User: The target is a DUF4440 domain-containing protein from Flavobacterium, with this sequence: MKKLFLFAVLFASSASFAQDSASPEKIVEWFFSGLNQKTPAIMRPLLLNESVNFDTLMYINGEPKVVSRGATDFLNEFSNIPQSIKLEERISNVIVRNYGQTADVHMDYEFYVNDTLQHSGRNYFFLVAVDGQWKIAHTYDTRKSAK
The starting design is a 68-residue minibinder: DEEDMSEEELEKLIEELLRRIEDLLKEQGNENPKEIIEEIKKAMEGMSLKERIAYLKALILMISGPFL

Predicted structure:
């Protein structure tokens, strides 16, 4: 009855991005597809610019802490992960709200490396419409506390 | 740099990376970090030393955050 939504590879070409506005949720779907394929070239055009940050709320030594990394720095390190290592973001409970010039997309996630669950939490994507295209302006992640 | 390392040096790097992962897990409140380390060791059993290092570095990137 309940169904995990698994991102599959959607296509080999991304040229159609420029022709039609993809919905906010489609932009996020493509972003996770690029992540799962370890292909920054799919992910970079979906970001608003090089100043986008990835933020994560974690508990470090019992204290809440927001860890921040620039998307460009993450993608550069990410590109060095060998293709033999399987990465998979599995998402569920997706909520989309579109306000015309801004949108948010958020969901539960489970992150796997070589089919072993590493962590889980909730991802939040904030998007803006620029020149008729949705771009990721910020992403925030809350990891489940181990306690 | 890892391409010029001896087997002994690669094994020491693996031990260092495993200790770093254990410390990250403890800092993030994991109650059973040693069990997770043992699962990681099992996952690596078929890998070469260089493959293990690449795998452990990928885990550190993902565990350290941000994102995922």
């Amino acid at each position: 009855m309940k169904k995990l939504f698994l991102f599959a590879v959607l296509f080999a070409s991304s040229a159609s991005f420029a022709q039609d506005s993809a919905s906010p949720e489609k932009i996020v779907e493509w972003f996770f597809s690029g992540l799962n394929q370890k292909t920054p070239a799919i992910m970079r055009p979906l970001l608003l610019n090089e100043s986008v940050n990835f933020d994560t709320l974690m508990y470090i030594n019992g204290e809440p802490k927001v860890v921040s990394r620039g998307a460009t720095d993450f993608l550069n390190e990410f590109s060095n992960i060998p293709q033999s290592i399987k990465l998979e973001e599995r998402i569920s409970n997706v909520i989309v709200r579109n306000y015309g010039q801004t949108a948010d997309v958020h969901m539960d996630y489970e992150f796997y490396v070589n089919d072993t669950l590493q962590h889980s939490g909730r991802n939040y994507f904030f998007l803006v419409a620029v020149d008729g295209q949705w771009k990721i302006a910020h992403t925030y992640d809350t990891r489940k506390s181990a306690k | 740099d890892e391409e010029d390392m001896s087997e002994e040096e690669l094994e020491k790097l693996i031990e260092e990376l495993l200790r770093r992962i254990e410390d990250l897990l403890k800092e993030q409140g994991n109650e059973n970090p040693k069990e997770i380390i043992e699962e990681i060791k099992k996952a690596m059993e078929g890998m070469s030393l260089k493959e293990r290092i690449a795998y452990l570095k990928a885990l550190i990137l993902m565990i350290s955050g941000p994102f995922l």
How does it sit?

Advisor: Every structure and outcome here is a computational prediction, and none comes from an assay. The binder mainly uses its third helix and the tail after it. That helix lies against target F74, E77, F78, I81, P82, I85, F111 and V113, with backbone hydrogen bonds to target R143. The tail meets the target's strands and L35, while the binder's first helix touches target M58 and N61.

User: Binder F67, in the tail, rests against target L35 and F74. What does F67G do?

Advisor: The mutant scores about level with the start, which remains the running best. The glycine backbone hydrogen-bonds to target T56, and binder P66 and L68 move against target F74, perhaps compensating for the missing ring.

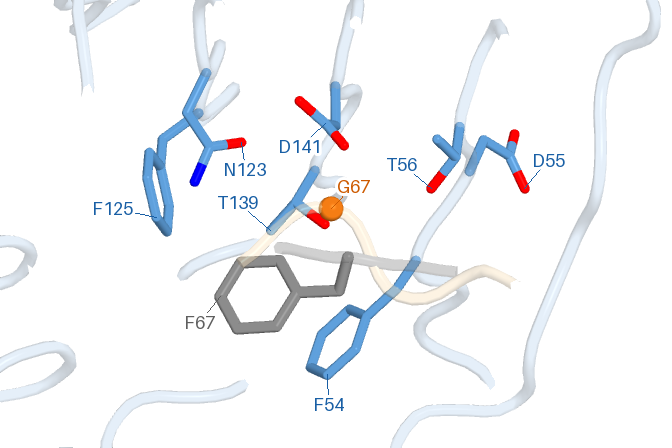
F67G near target F54, T56 and D141, with the old side chain gray, the new one orange and target residues blue. Each close-up shows one of several predicted models, with close polar atoms joined by dashes; the description keeps to bonds found in a majority of the models.

User: Binder E27, in the first helix, makes a backbone-to-backbone hydrogen bond with target N61. What about E27Q?

Advisor: It is predicted to be harmless but brings no gain, so it is left out. The bond persists, as expected for a contact that doesn't involve the side chain.

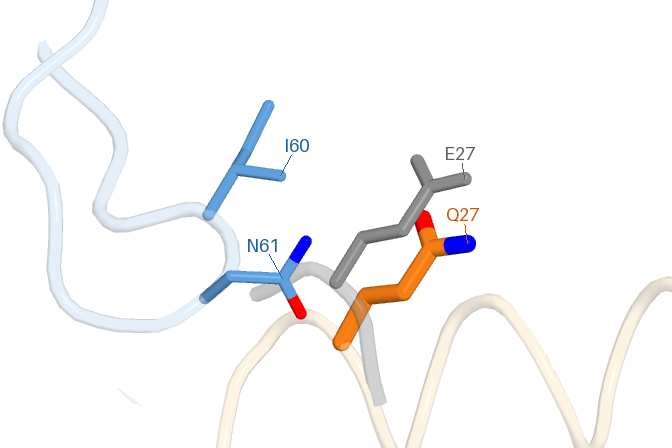
E27Q beside target I60 and N61.

User: And E27N with F67Y, changing both that residue and the ring against target L35 and F74?

Advisor: The pair is disfavored by the calculation and dropped. No reliable placement emerges, so contacts cannot explain the result, and neither edit can be blamed alone.

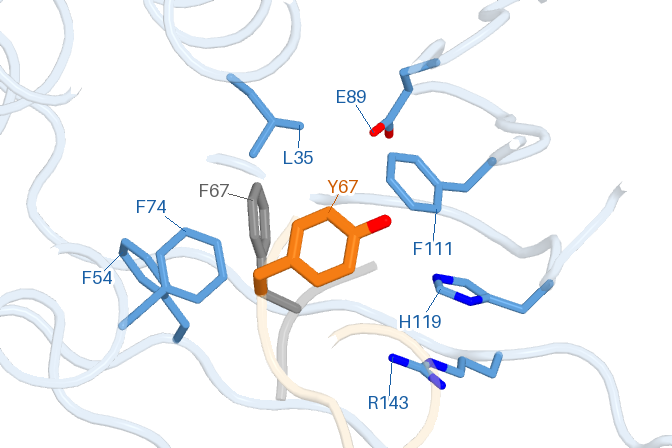
F67Y with target L35, F74, F111 and H119.

User: Binder E39, in the second helix, only grazes target T116. How does E39Y fare?

Advisor: Predicted binding is essentially unchanged, and the start stays. Tyrosine also just brushes target T116, suggesting that this position is peripheral.

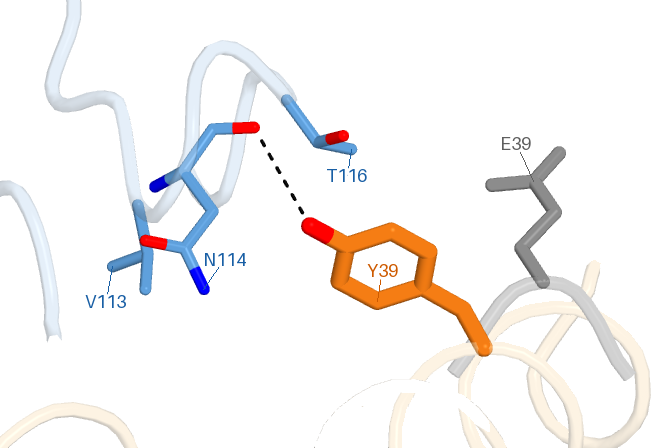
E39Y near target V113, N114 and T116.

User: In the third helix, binder A58 meets target I81 and binder L59 meets target V113. What about A58L with L59A?

Advisor: This mutant is predicted to impair binding and is discarded. Its position on the target is uncertain. Leucine might crowd target I81, or alanine might lose useful contact, but the effects cannot be separated.

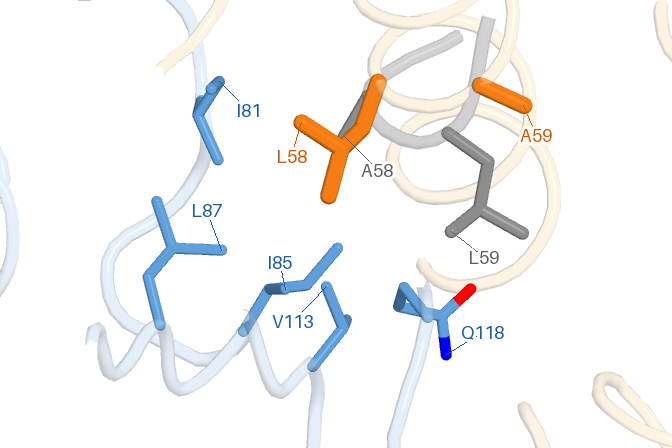
A58L and L59A with target I81, L87 and V113.

User: Binder P66 nestles against target F54, D55, V67, S68 and R69. What happens with P66K?

Advisor: It scores below the running best and is not kept. There is no dependable pose to inspect. Proline may hold the tail in shape, whereas lysine is flexible and brings a positive charge near target R69.

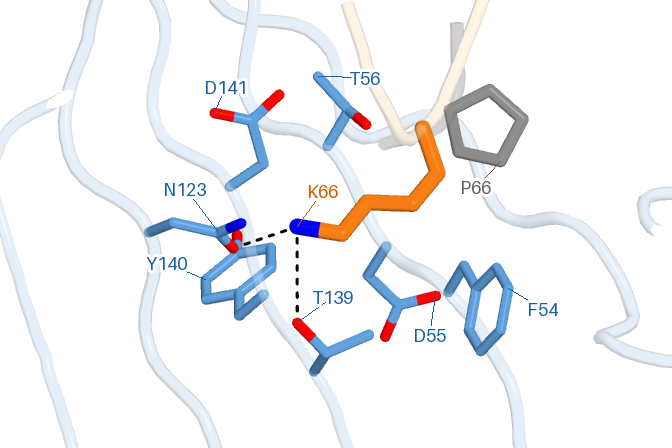
P66K with target F54, D55, T56 and D141.

User: Binder E31, in a loop, brushes target K147, as binder E39 does target T116. What of E31T with E39G?

Advisor: The calculation is indifferent, and neither edit is retained. Binder T31 settles against target K147, while G39 has no lasting contact. Both positions seem to matter little.

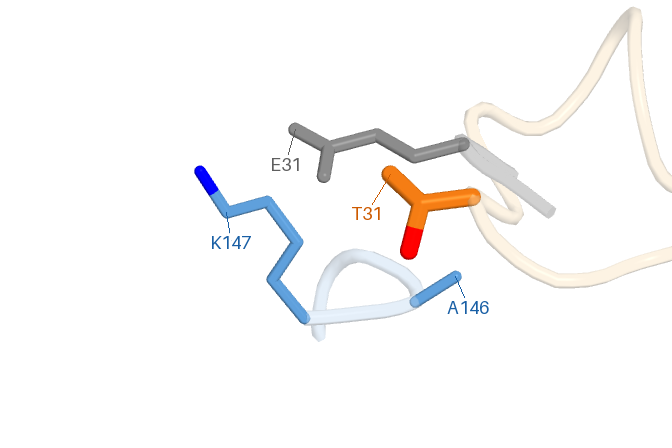
E31T beside target A146 and K147.

User: Binder A54, in the third helix, touches target P82. And A54G?

Advisor: The edit is predicted to be harmless, without displacing the start. Glycine hardly reaches target P82, so the methyl group probably contributes little.

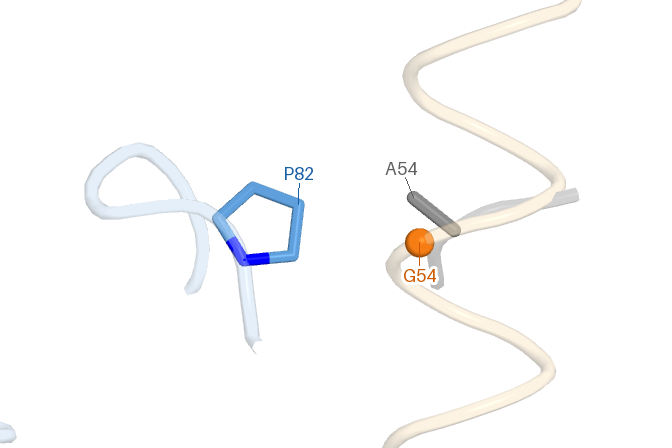
A54G beside target P82.

User: Binder Q28 lies on target M58. Binder M62 contacts target F74, F78 and F111, and its backbone bonds to target R143. What about Q28M with M62Y?

Advisor: Together they are predicted to weaken binding, and both are dropped. The model finds no convincing arrangement. A tyrosine hydroxyl could be awkward among those nonpolar rings, but Q28M could also be responsible.

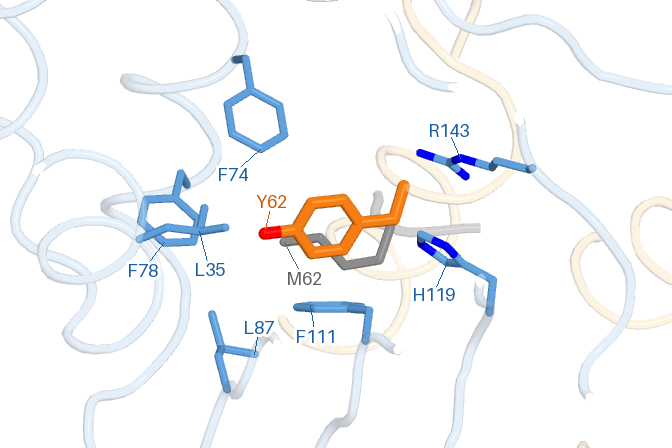
M62Y with target F74, F78, L87 and F111.

User: What does M62E alone do to that methionine's place among the target's rings?

Advisor: It is predicted to be harmful, so methionine stays. Without a trustworthy pose the reason is an inference, but burying a carboxylate among phenylalanines is usually costly.

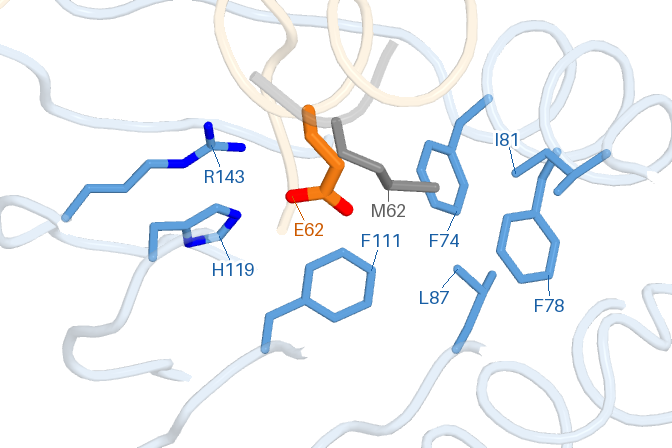
M62E with target F74, F78, F111 and R143.

User: Binder L68, at the tail's tip, loosely touches target L35, E89, Y109, F111, N123 and D141. How about L68F?

Advisor: It is predicted to strengthen binding greatly and becomes the running best. The ring packs against target F31, L35, F54, F74, N123, F125 and T139, and its backbone hydrogen-bonds to target N123. Binder M62 also gains target V113, and the backbone bond from binder G65 shifts from target R69 to R143. Phenylalanine probably fills an aromatic pocket that leucine only skirts.

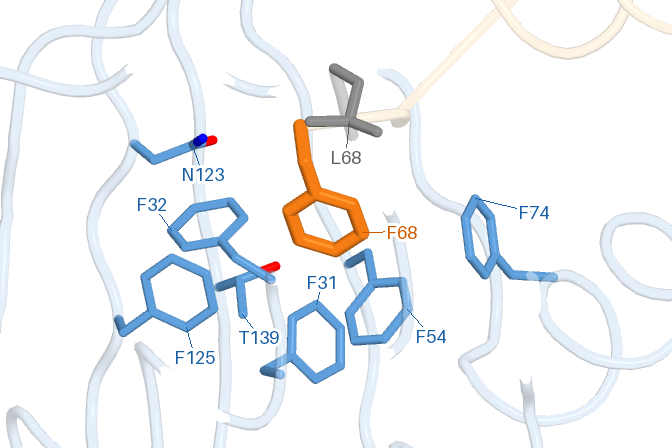
L68F among target F31, F54, F74 and F125.

User: With binder F68 in that pocket, what does F68V do?

Advisor: The mutant scores below the running best, so F68 is kept. Valine touches target F31, F32 and N123 but loses target L35, F54, F74, F125 and T139. It seems too short to span the pocket.

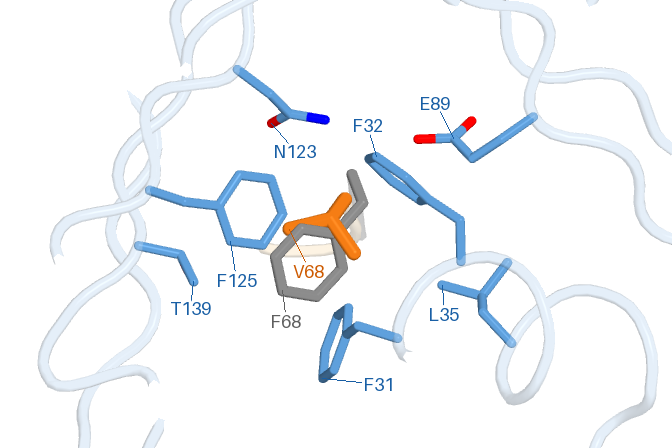
F68V with target F31, F32, N123 and F125.

User: Binder L61, in the third helix, now lies against target R69 and E77, with a backbone bond to R69. What about L61M?

Advisor: It is favored by the calculation and joins L68F in the running best. Methionine keeps the backbone bond and packs on target F74, E77 and F78, although binder S64 loses a hydrogen bond to target R69. The longer, unbranched chain probably reaches the target's rings more easily.

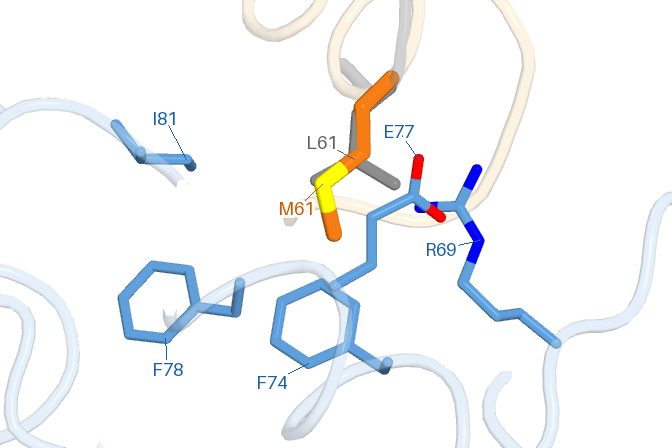
L61M with target R69, F74, E77 and F78.

User: Binder M62 now touches target F111 and V113 and still bonds to target R143. And M62F?

Advisor: It scores about the same as the running best and is not adopted. The ring adds contact with target I81, L87 and Q118, but backbone bonds from binder M61 and P66 to target R69, and from binder G65 to target R143, disappear. Gains and losses may cancel.

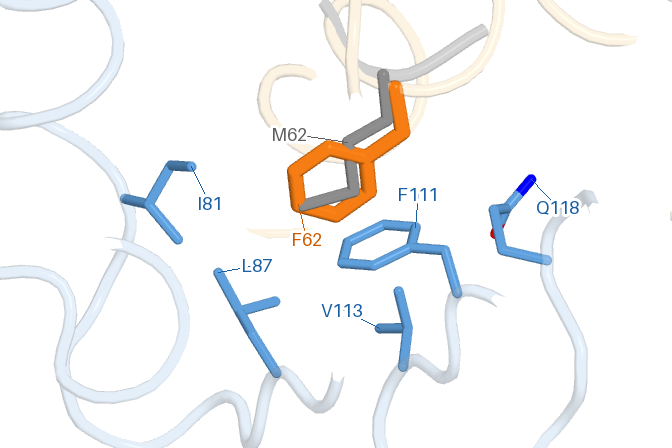
M62F with target I81, L87, F111, V113 and Q118.

User: What about that same M62F together with L59Q, where the binder's leucine now only skims target V113 and Q118?

Advisor: The pair is predicted to improve binding, and both edits enter the running best. Binder Q59 hydrogen-bonds to target Q118, while binder F62 makes the same contacts as in the previous mutant, with the same backbone bonds lost. Since M62F alone is neutral, the glutamine's polar pairing is the likely difference, though it may depend on having F62 nearby.

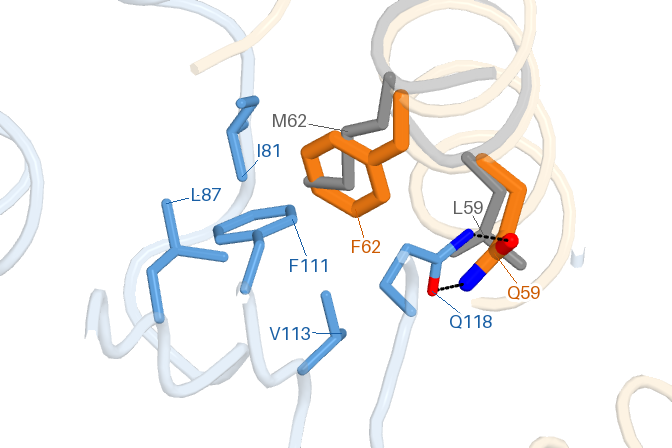
M62F and L59Q with target L87, F111, V113 and Q118.

User: Binder F67 now contacts target L35, F74, F78, I81 and F111, with a backbone bond to target H119. What does F67G do in this setting?

Advisor: It is predicted to weaken binding severely and is rejected. Glycine bonds through its backbone to target H119 and D141, but the ring's packing is gone. Binder Q59 loses its bond to target Q118, and binder F62 loses target V113 and Q118. The edit is neutral in the starting design, so the ring apparently matters more once it is well enclosed and supports its neighbours.

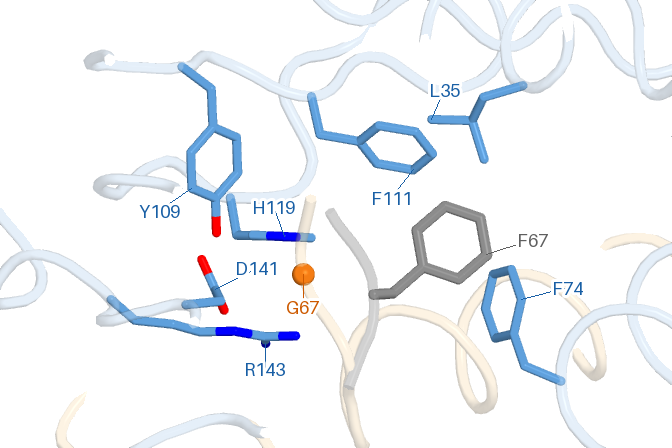
F67G with target L35, F74, F111, H119 and D141.

User: Binder F68 still sits among target F31, L35, F54, F74, N123, F125 and T139. How does F68M compare?

Advisor: Predicted binding hardly changes, and F68 stays. Methionine retains only target F31, F54 and N123, so the contacts don't fully explain the tie. Reach may matter more than aromaticity, since methionine extends farther than leucine or valine.

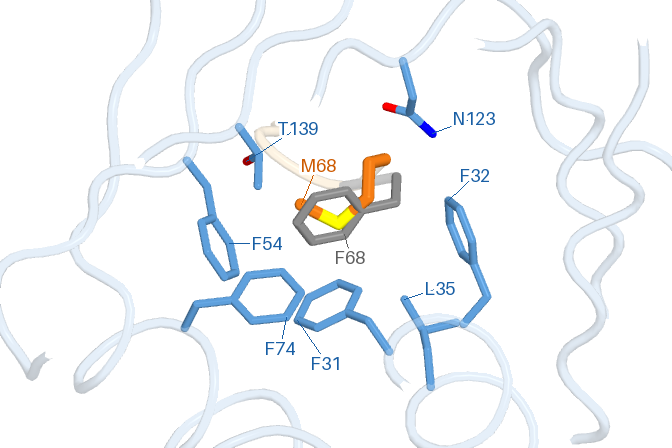
F68M with target F31, F54, F74 and N123.

User: Binder F62 packs against target I81, L87, F111, V113 and Q118. What about F62H?

Advisor: It is strongly disfavored by the calculation and not kept. Histidine touches target F111, Q118 and H119 and hydrogen-bonds to Q118, but gives up target I81, L87 and V113. Binder F67 also loses its bond to target H119. A polar ring seems a poor substitute in this greasy site, even with a new hydrogen bond.

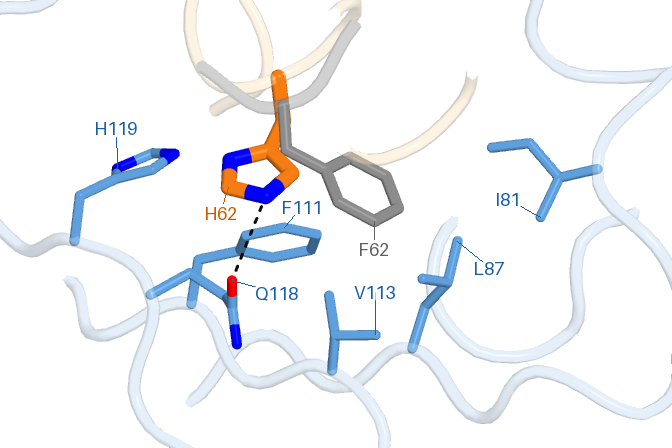
F62H with target I81, L87, F111, Q118 and H119.

User: Which design is best overall?

Advisor: The one carrying L59Q, L61M, M62F and L68F. It scores far above the start, and its predicted interface is confident.
Its sequence is: DEEDMSEEELEKLIEELLRRIEDLLKEQGNENPKEIIEEIKKAMEGMSLKERIAYLKAQIMFISGPFF

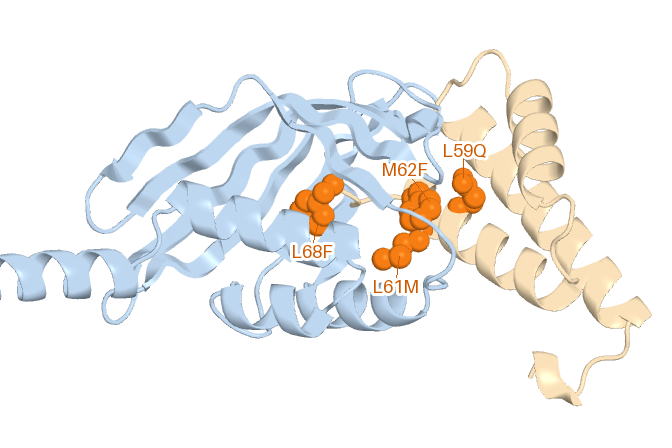
The whole final complex, with the target pale blue, the binder pale orange and side chains that differ from the start as orange spheres.

User: What does this target want from a binder?

Advisor: The predictions favor nonpolar side chains along the end of the third helix and the tail. Binder position 68 needs a far-reaching one, phenylalanine or methionine, for the pocket around target F31 and F54. Position 62 takes either of those against target F111 and V113. Methionine suits position 61, beside target F74 and F78, and once these sites are filled, phenylalanine at 67 becomes important. Proline is preferred to lysine at 66. At the polar rim, glutamine at 59 pairs with target Q118 when F62 accompanies it.

The calculations argue against glutamate or histidine at binder position 62, valine or leucine at 68, and removing the ring at 67 from the improved interface. The edits tried at binder positions 31, 39 and 54, like E27Q, make little predicted difference.